Client: The target is a TPR-like protein from Coprinellus micaceus: MECIMDLEESIWRLREALSLCPPGHEDLSDLLNELAWNLTSRYEAQGLVLDLEESIRLGRESLALQPVGHPGREHSLDTLAKSLHFKPENLDEALQRSRESVSLASPKRSSYCEILMNLANILLRHHERSGAADELEEAISICAEALSLWKATHPLHPKLLALQPFASLRKASFSRSDEVGA

The starting antibody Fv is: VH: QVQLQESGPGLVKPSETLSLTCTVSGYFILLLYSWGWIRQPPGKGLEWIGSIDPSGRTYYNPSLKTRVTISVDTSKNQFSLKLSSVTAADTAVYYCARRPSPGGSPSSYSYGGREIWGQGTMVTVSS VL: QSALTQPPSASGSPGQSVTISCTGTSSDVGRLNYVSWYQQHPGKAPKLMIYENVPANSGVPDRFSGSKSGNTASLTVSGLQAEDEADYYCSSLGSNGLLVFGGGTKLTVL

This is the structural model for those sequences.
Amino acid sequence: MECIMDLEESIWRLREALSLCPPGHEDLSDLLNELAWNLTSRYEAQGLVLDLEESIRLGRESLALQPVGHPGREHSLDTLAKSLHFKPENLDEALQRSRESVSLASPKRSSYCEILMNLANILLRHHERSGAADELEEAISICAEALSLWKATHPLHPKLLALQPFASLRKASFSRSDEVGA
Amino acid sequence: QVQLQESGPGLVKPSETLSLTCTVSGYFILLLYSWGWIRQPPGKGLEWIGSIDPSGRTYYNPSLKTRVTISVDTSKNQFSLKLSSVTAADTAVYYCARRPSPGGSPSSYSYGGREIWGQGTMVTVSS
Amino acid sequence: QSALTQPPSASGSPGQSVTISCTGTSSDVGRLNYVSWYQQHPGKAPKLMIYENVPANSGVPDRFSGSKSGNTASLTVSGLQAEDEADYYCSSLGSNGLLVFGGGTKLTVL
Repeated sequence: MECIMDLEESIWRLREALSLCPPGHEDLSDLLNELAWNLTSRYEAQGLVLDLEESIRLGRESLALQPVGHPGREHSLDTLAKSLHFKPENLDEALQRSRESVSLASPKRSSYCEILMNLANILLRHHERSGAADELEEAISICAEALSLWKATHPLHPKLLALQPFASLRKASFSRSDEVGA
Repeated sequence: QVQLQESGPGLVKPSETLSLTCTVSGYFILLLYSWGWIRQPPGKGLEWIGSIDPSGRTYYNPSLKTRVTISVDTSKNQFSLKLSSVTAADTAVYYCARRPSPGGSPSSYSYGGREIWGQGTMVTVSS
Repeated sequence: QSALTQPPSASGSPGQSVTISCTGTSSDVGRLNYVSWYQQHPGKAPKLMIYENVPANSGVPDRFSGSKSGNTASLTVSGLQAEDEADYYCSSLGSNGLLVFGGGTKLTVL
């Protein structure tokens, strides 16, 4: 979406906004979450582990400011889950946070599709480690739900379509292996 | 309470530059949102002019892009519109608004319900 | 690029439901990615009623709702009341930061 130069400008700008944001401001948790999301995006582009570690710390700070019932809690959970899932030791927590995010999100909003896509991706990563067939089946079911809610015109639809065939192909490979007695 | 107030000359001569300022009270302009200008010619529909996001990037309506500049003055907590080379077609009510920031995280789109508009100011282009 | 298309007018009697359509395009800004609905009474600034199919805030009556199917977004006003007579605009925000408004629909309460 943004080039790497735009991402670096966004991060610099969000740090400035945070330095100017007084304690207790209603937007503080949202600013923390936005910075965390952009740092994880930079980690995805450049592999800088310090960005991922800072993102997790900021995501935890954001969530701490958002008790149950607080608007935006589902988004902080989603951002934190995404950051956590890049480290294998955090996959269990990533899954837990992602499931809570889905439980709070509204199916009528487009953010629900992104939250579902994140959960499906985390389930696939968790399945790769655990081998649990029910996690793969759940990921496929989640992709189907997201596709039924969002049509080809949505900007995330191509990414979701790519994820669904991958999960289906892995299920077919897994099932065929069982039949052959591998 | 967050409030937006448009100000500027109500009358502008053809070929000159229309210049408007939006003063924001109750919210620091550089925090989360984009800041935009929308206009409405008398008896006609709404037309988005452009926006500036928290990173300072500007987004302009392609039909107006060559004539539009949007800028921020953080010391006065204001943002401004300049529209050059005006004609009678630019006669409209001009609104400023706090808008969701495009291209951010998924959570940035949840801010759409937090949009705030000014009351609007009429600008007439006439000799 | 194409704009959002709305019918120029709609009408209904008190207590009925009225649906106003907003048809987009294949362009990024016209794809209805993030749809808003505005109500505007004469001489007033537009008021955001619906964002992404739900009331924008607790001050918006529950009888206003949105939906989207294919490349068409819809605003439904149920239990029509006299004060609902106004102009209604849809908007779509593109992933590239561009915004477009529909041409507006004048709703008349008969």

Consultant: All structures and outcomes here are computed, not measured by experiment.

Client: Numbering each chain sequentially, the first candidate combines VH S105Y with VL N33I/N53D. VH Ser105 hydrogen-bonds to target Glu34 and rests on Trp37, while VL Asn33 touches target Pro155 and VL Asn53 bonds to the target's Lys108 backbone. What would you anticipate?

Consultant: A large decline in predicted binding. No reliable pose emerges, so there are no new contacts to interpret, and no single substitution can be blamed. The starting design remains the reference.

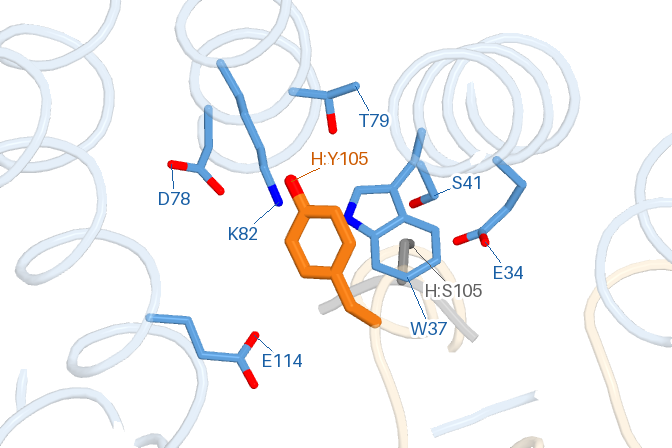
VH S105Y, overlaid on the earlier pose near target Glu34 and Trp37, with the old side chain gray, the new one orange and target residues blue. These views use one predicted model apiece and draw its polar contacts as dashes; the description keeps to bonds found in a majority of the models.

Client: VH Ser107, in CDR-H3, hydrogen-bonds to target Asn33 and Glu34 and touches His75. Should S107Y go into affinity maturation?

Consultant: Yes, it is predicted to boost binding. Tyrosine lies against target Trp37, His75 and Asp78 and hydrogen-bonds to Asp78. That broader contact probably outweighs losing the serine's bonds and a backbone bond from VH Ser108 to target Glu34. This becomes the reference.

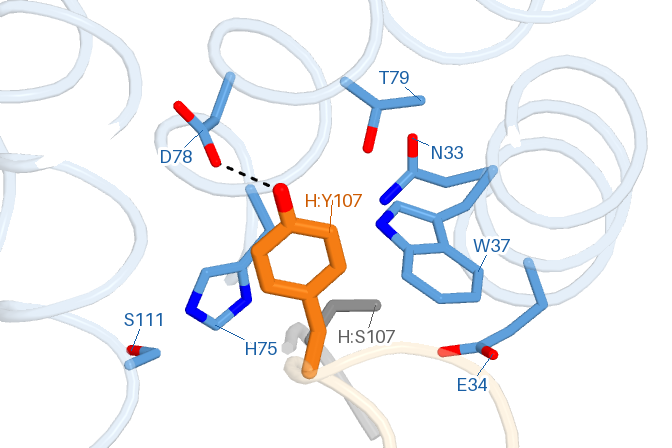
VH S107Y among target Asn33, Glu34, Trp37, His75 and Asp78.

Client: VH Leu32, in CDR-H1, sits against target Asp27 and Leu31. Is L32E bad news?

Consultant: Yes, predicted binding suffers. The pose moves and the glutamate meets target Leu14, while VH Tyr27 loses its hydrogen bond to target Asp27 and VH Arg57 its salt bridge to target Asp6. A negative charge likely fits poorly among leucines and acids. We keep Leu32.

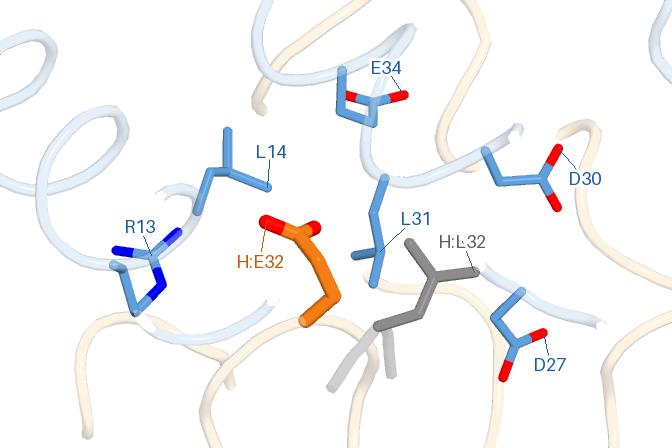
VH L32E near target Leu14, Asp27 and Leu31.

Client: Back to VH Ser105, which contacts target Glu34 and Trp37. Would S105R alone tighten or loosen the grip?

Consultant: Loosen it greatly, by prediction, with no dependable pose. Arginine might seem a natural partner for glutamate, but this spot may need serine's compact shape and short hydrogen bond. The earlier tyrosine candidate is consistent with that. Serine stays.

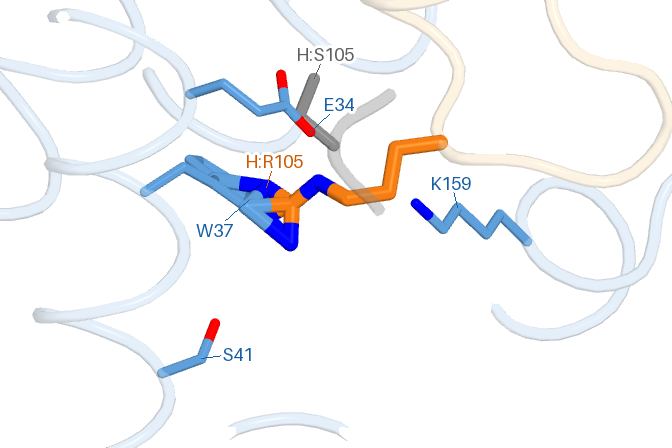
VH S105R near target Glu34 and Trp37.

Client: VH Tyr111, in CDR-H3, leans on target Asp30 and Glu34 and hydrogen-bonds to the latter. Is binding lost with Y111R?

Consultant: No, the prediction is a gain. Arginine forms a salt bridge with target Glu34, and a positive charge plausibly suits this acidic helix better than a neutral hydroxyl. The reference now carries VH S107Y/Y111R.

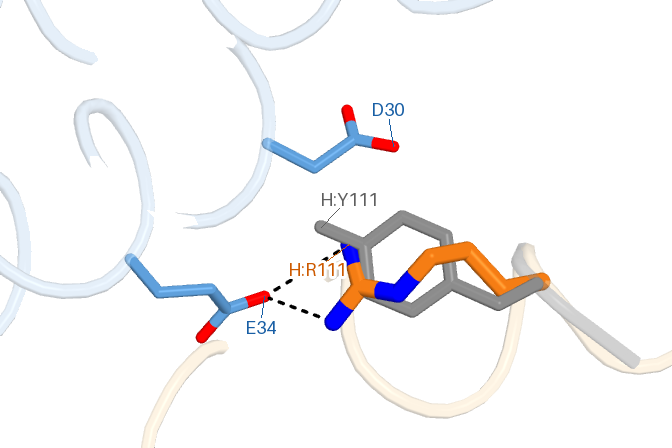
VH Y111R beside target Asp30 and Glu34.

Client: VH Gly104 only grazes target Glu2, Trp37 and Asn38. What do you expect from G104L?

Consultant: Essentially no change in predicted binding. Residue 104 gains a hydrogen bond to target Asn38, but through its backbone, so the leucine side chain seems to add little. The reference keeps glycine.

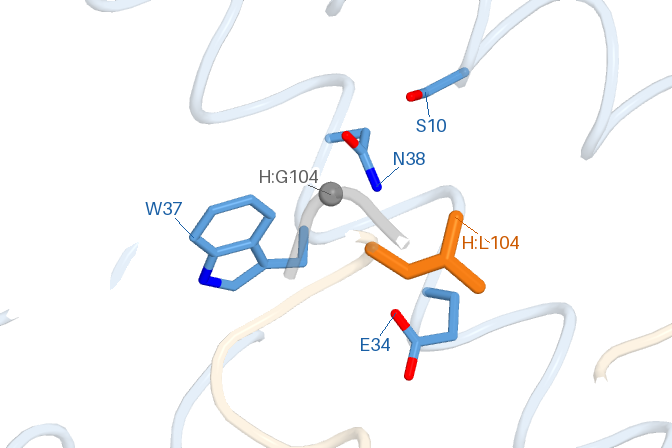
VH G104L near target Glu34, Trp37 and Asn38.

Client: VH Leu31 nestles against target Ala17, Cys21 and His25. Does L31A belong in the maturation round?

Consultant: It is optional; predicted binding is about the same. Alanine only brushes the target, but VH Leu32 picks up target Asp30 and Glu34, and VH Tyr33 replaces Tyr27 in bonding to target Asp27. The neighbors apparently compensate. It is not carried forward.

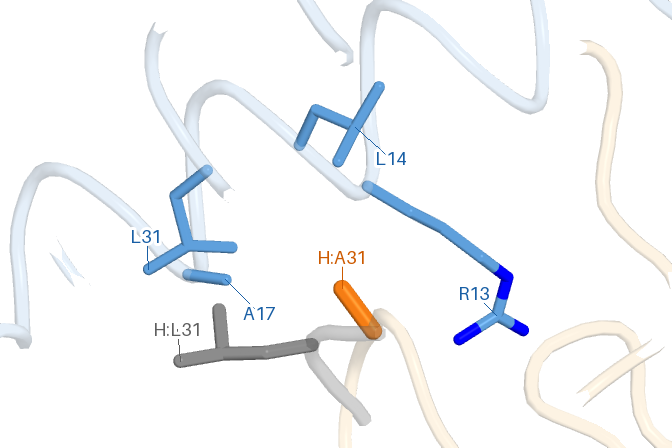
VH L31A near target Arg13, Leu14, Ala17 and Leu31, with the old binder overlaid on the new pose.

Client: VH Ser101 has no lasting contact with the target. Is S101D bad news?

Consultant: No, it is predicted to be neutral. Aspartate makes no steady contact either. The pose shifts, gaining VH contacts and shedding VL contacts with target Lys108 and Ser110, which may roughly cancel. The reference stands.

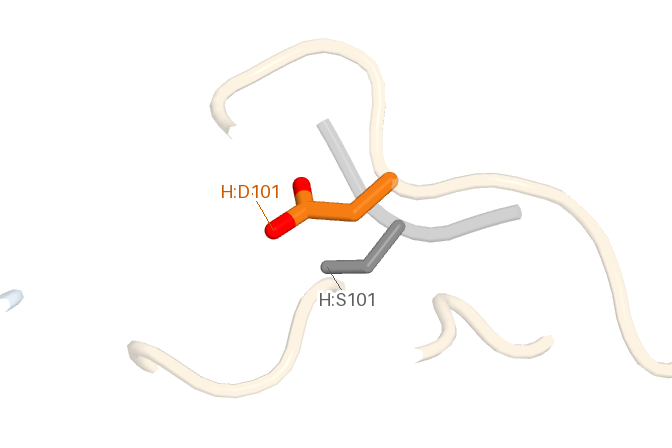
VH S101D, with no target residue close enough to draw.

Client: Next is VH S55N/Y107R/R114S. Ser55, in CDR-H2, skims target Glu9 and Arg13; Tyr107 contacts target Trp37, His75 and Asp78; and Arg114 forms salt bridges with target Asp27 and Asp30. Tighter or looser?

Consultant: Much looser, the predictions say. In a shifted pose, VH Asn55 bonds to target Ser10 and Arg13, and VH Arg107 pairs with target Asp78 and Glu114, but VH Ser114 holds nothing steadily. Losing the Arg114 bridges could be costly, though this candidate does not isolate that. None is kept.

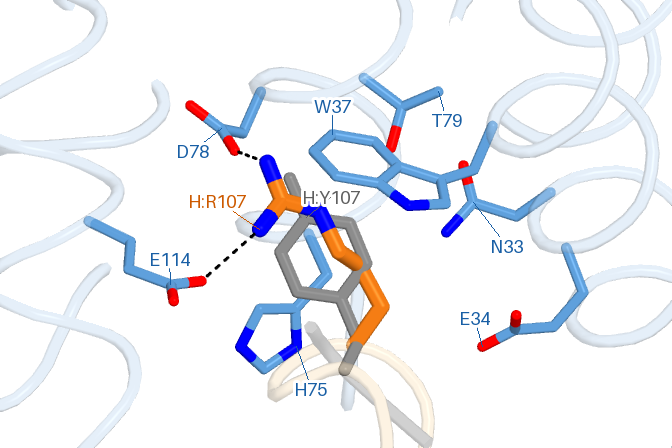
VH Y107R among target Trp37, His75, Asp78 and Glu114.

Client: VH Tyr33 makes only glancing contact with target Asp27. Is binding lost with Y33H?

Consultant: Yes, predicted binding declines. Histidine touches target Asp27 just as lightly, and VH Leu32 even gains contact with target Asp30, so the contacts do not explain the drop. Tyrosine stays.

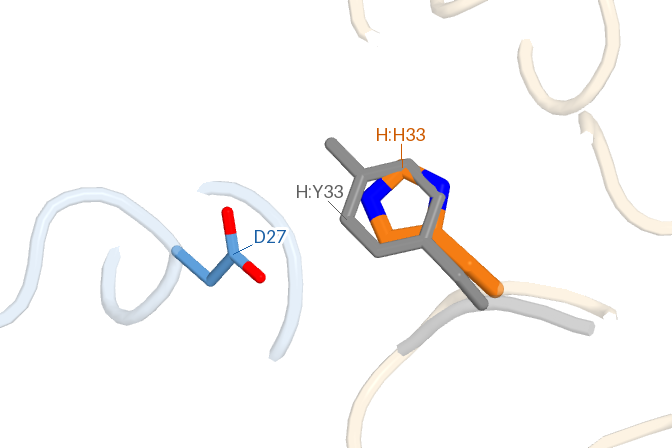
VH Y33H beside target Asp27.

Client: Consider VH I29S/P54Y/S110G. Ile29 has no stable target contact, Pro54 rests on target Arg13, and Ser110 just brushes target His75 and Arg109. What would you anticipate?

Consultant: An improvement in predicted binding. The pose adjusts, and VH Tyr54 lies against target Ser10, Leu14 and Glu34, hydrogen-bonding to Glu34 and Asn38. VH Ser29 meets target Ala17, while VH Gly110 makes no steady contact. VH Phe28 gains target Ala17, Cys21 and Pro22 as VH Leu31 and Leu32 give up some packing. The tyrosine's mix of ring and hydroxyl is a plausible contributor, but credit belongs to the set, which becomes the new reference.

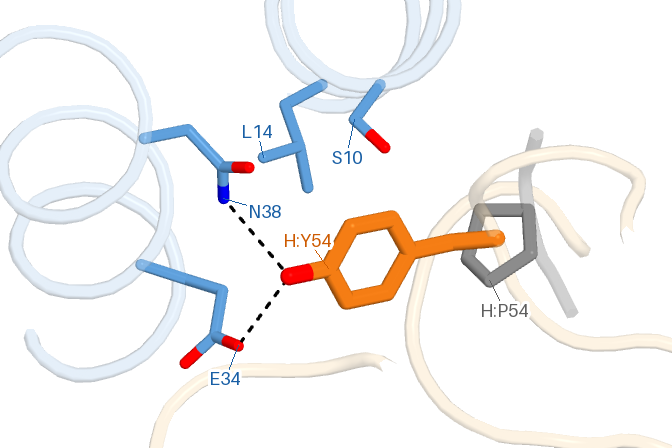
VH P54Y among target Ser10, Leu14, Glu34 and Asn38, with the old binder overlaid on the new pose.

Client: Should VH G103Y/S105D/Y107F go forward? Gly103 grazes target Glu2, Ser105 bonds to target Glu34 and touches Trp37, and Tyr107 contacts target His75 and bonds to Asp78.

Consultant: No, it is predicted to undermine binding severely. VH Tyr103 finds no steady partner, and VH Phe107 still packs but lacks the hydroxyl for target Asp78. VH Asp105 puts a negative charge beside target Glu34, which also loses VH Tyr54 as the pose moves. Repulsion and lost hydrogen bonds are likely factors, though they cannot be separated here.

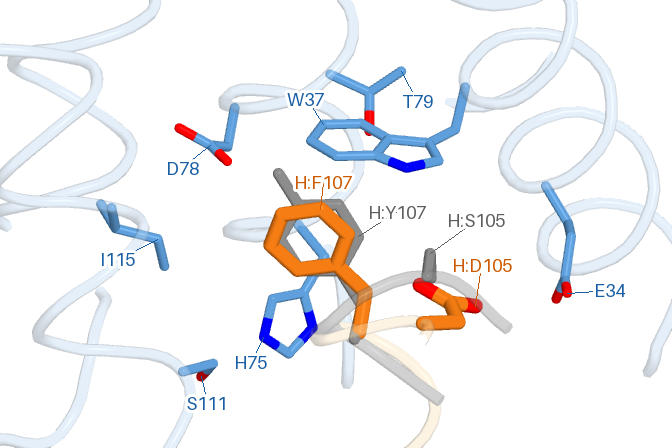
VH S105D/Y107F near target Glu34, Trp37, His75 and Asp78.

Client: Is VH F28V/R111H/R114N bad news? Phe28 covers target Ala17, Leu20, Cys21, Pro22, His25 and Leu31. Arg111 now bridges to target Asp30 and Glu34, and Arg114 to target Asp27 and Asp30.

Consultant: Yes, predicted binding suffers badly. The pose shifts, leaving VH Val28 barely reaching target Pro22, VH His111 on target Pro71 and VH Asn114 skimming target Asp30. Hydrophobic cover and those salt bridges vanish together, so either loss or both could be responsible. The reference is unchanged.

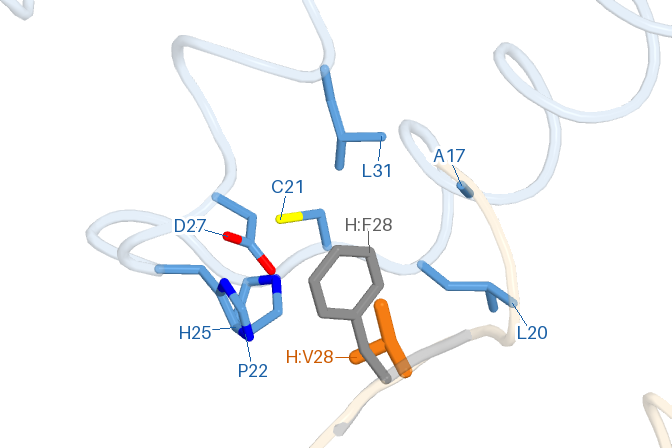
VH F28V near target Ala17, Leu20, Cys21, Pro22, His25 and Leu31.

Client: VH Gly103 is only in light contact with target Glu2. Would G103D alone tighten or loosen the grip?

Consultant: Loosen it sharply, by prediction. The aspartate ends up against target Glu34, and the pose moves, pulling VH Tyr27 off target Asp27. Charge repulsion is a likely cause. Since the candidate with tyrosine here also fares poorly, glycine's size or flexibility may matter too. We keep it.

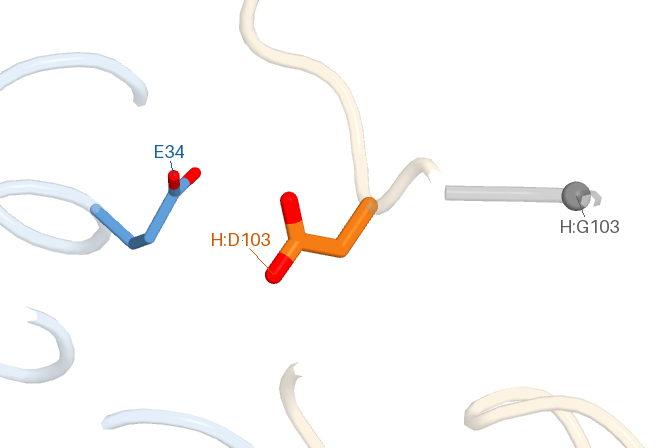
VH G103D beside target Glu34, with the old binder overlaid on the new pose.

Client: VH Tyr27 rests on target His25 and Asp27 and hydrogen-bonds to the latter. Is binding lost with Y27D?

Consultant: Yes, predicted binding falls steeply. The aspartate bonds to target His25 but gives up target Asp27, and in the altered pose VH Phe28 leaves target Ala17, Cys21 and Pro22. Replacing a ring with an acid near another acid probably unsettles the loop. Tyr27 stays.

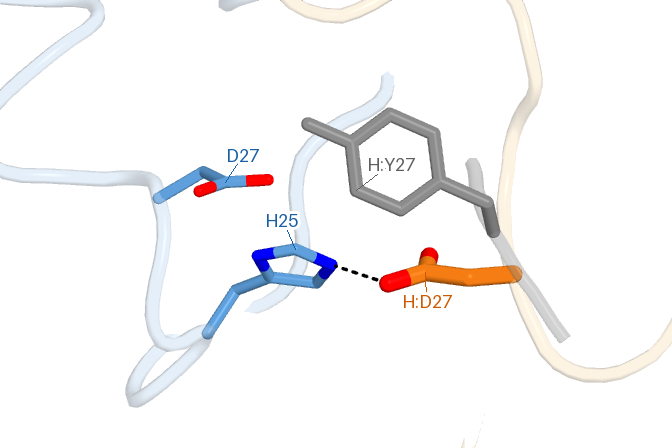
VH Y27D beside target His25 and Asp27.

Client: Which design comes out best overall?

Consultant: The one carrying VH I29S/P54Y/S107Y/S110G/Y111R, with VL unchanged. It has a confidently modelled interface and is predicted to bind far better than the start.

Its sequence is: VH: QVQLQESGPGLVKPSETLSLTCTVSGYFSLLLYSWGWIRQPPGKGLEWIGSIDYSGRTYYNPSLKTRVTISVDTSKNQFSLKLSSVTAADTAVYYCARRPSPGGSPYSYGRGGREIWGQGTMVTVSS VL: QSALTQPPSASGSPGQSVTISCTGTSSDVGRLNYVSWYQQHPGKAPKLMIYENVPANSGVPDRFSGSKSGNTASLTVSGLQAEDEADYYCSSLGSNGLLVFGGGTKLTVL

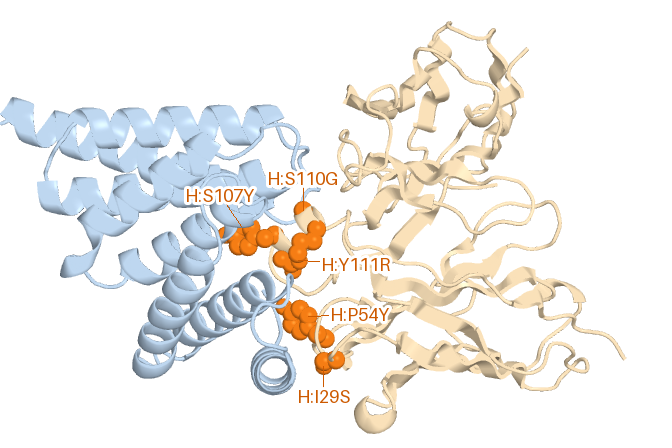
The whole final complex, with the target pale blue, the binder pale orange and side chains that differ from the start as orange spheres.

Client: What does this target want from a binder?

Consultant: The predictions favor positive charges and hydrogen-bond donors facing target Asp27, Asp30 and Glu34, supplied by VH Arg111, Arg114, Tyr27 and Tyr33. They favor tyrosine at VH 107, reaching target His75 and Asp78, and, as part of a set, at VH 54, reaching target Glu34 and Asn38. VH Phe28 and Leu32 provide hydrophobic cover around target Leu31, while VL Tyr34, Tyr51 and Glu52 hold target Arg109 and Ser110, though those VL positions are untested.

They also favor keeping serine at VH 105 and glycine at VH 103, whereas VH 31, 101 and 104 tolerate the substitutions tried. They argue against acids at VH 27, 32 and 103, histidine at VH 33, bulk at VH 105, and combinations that remove the arginine salt bridges.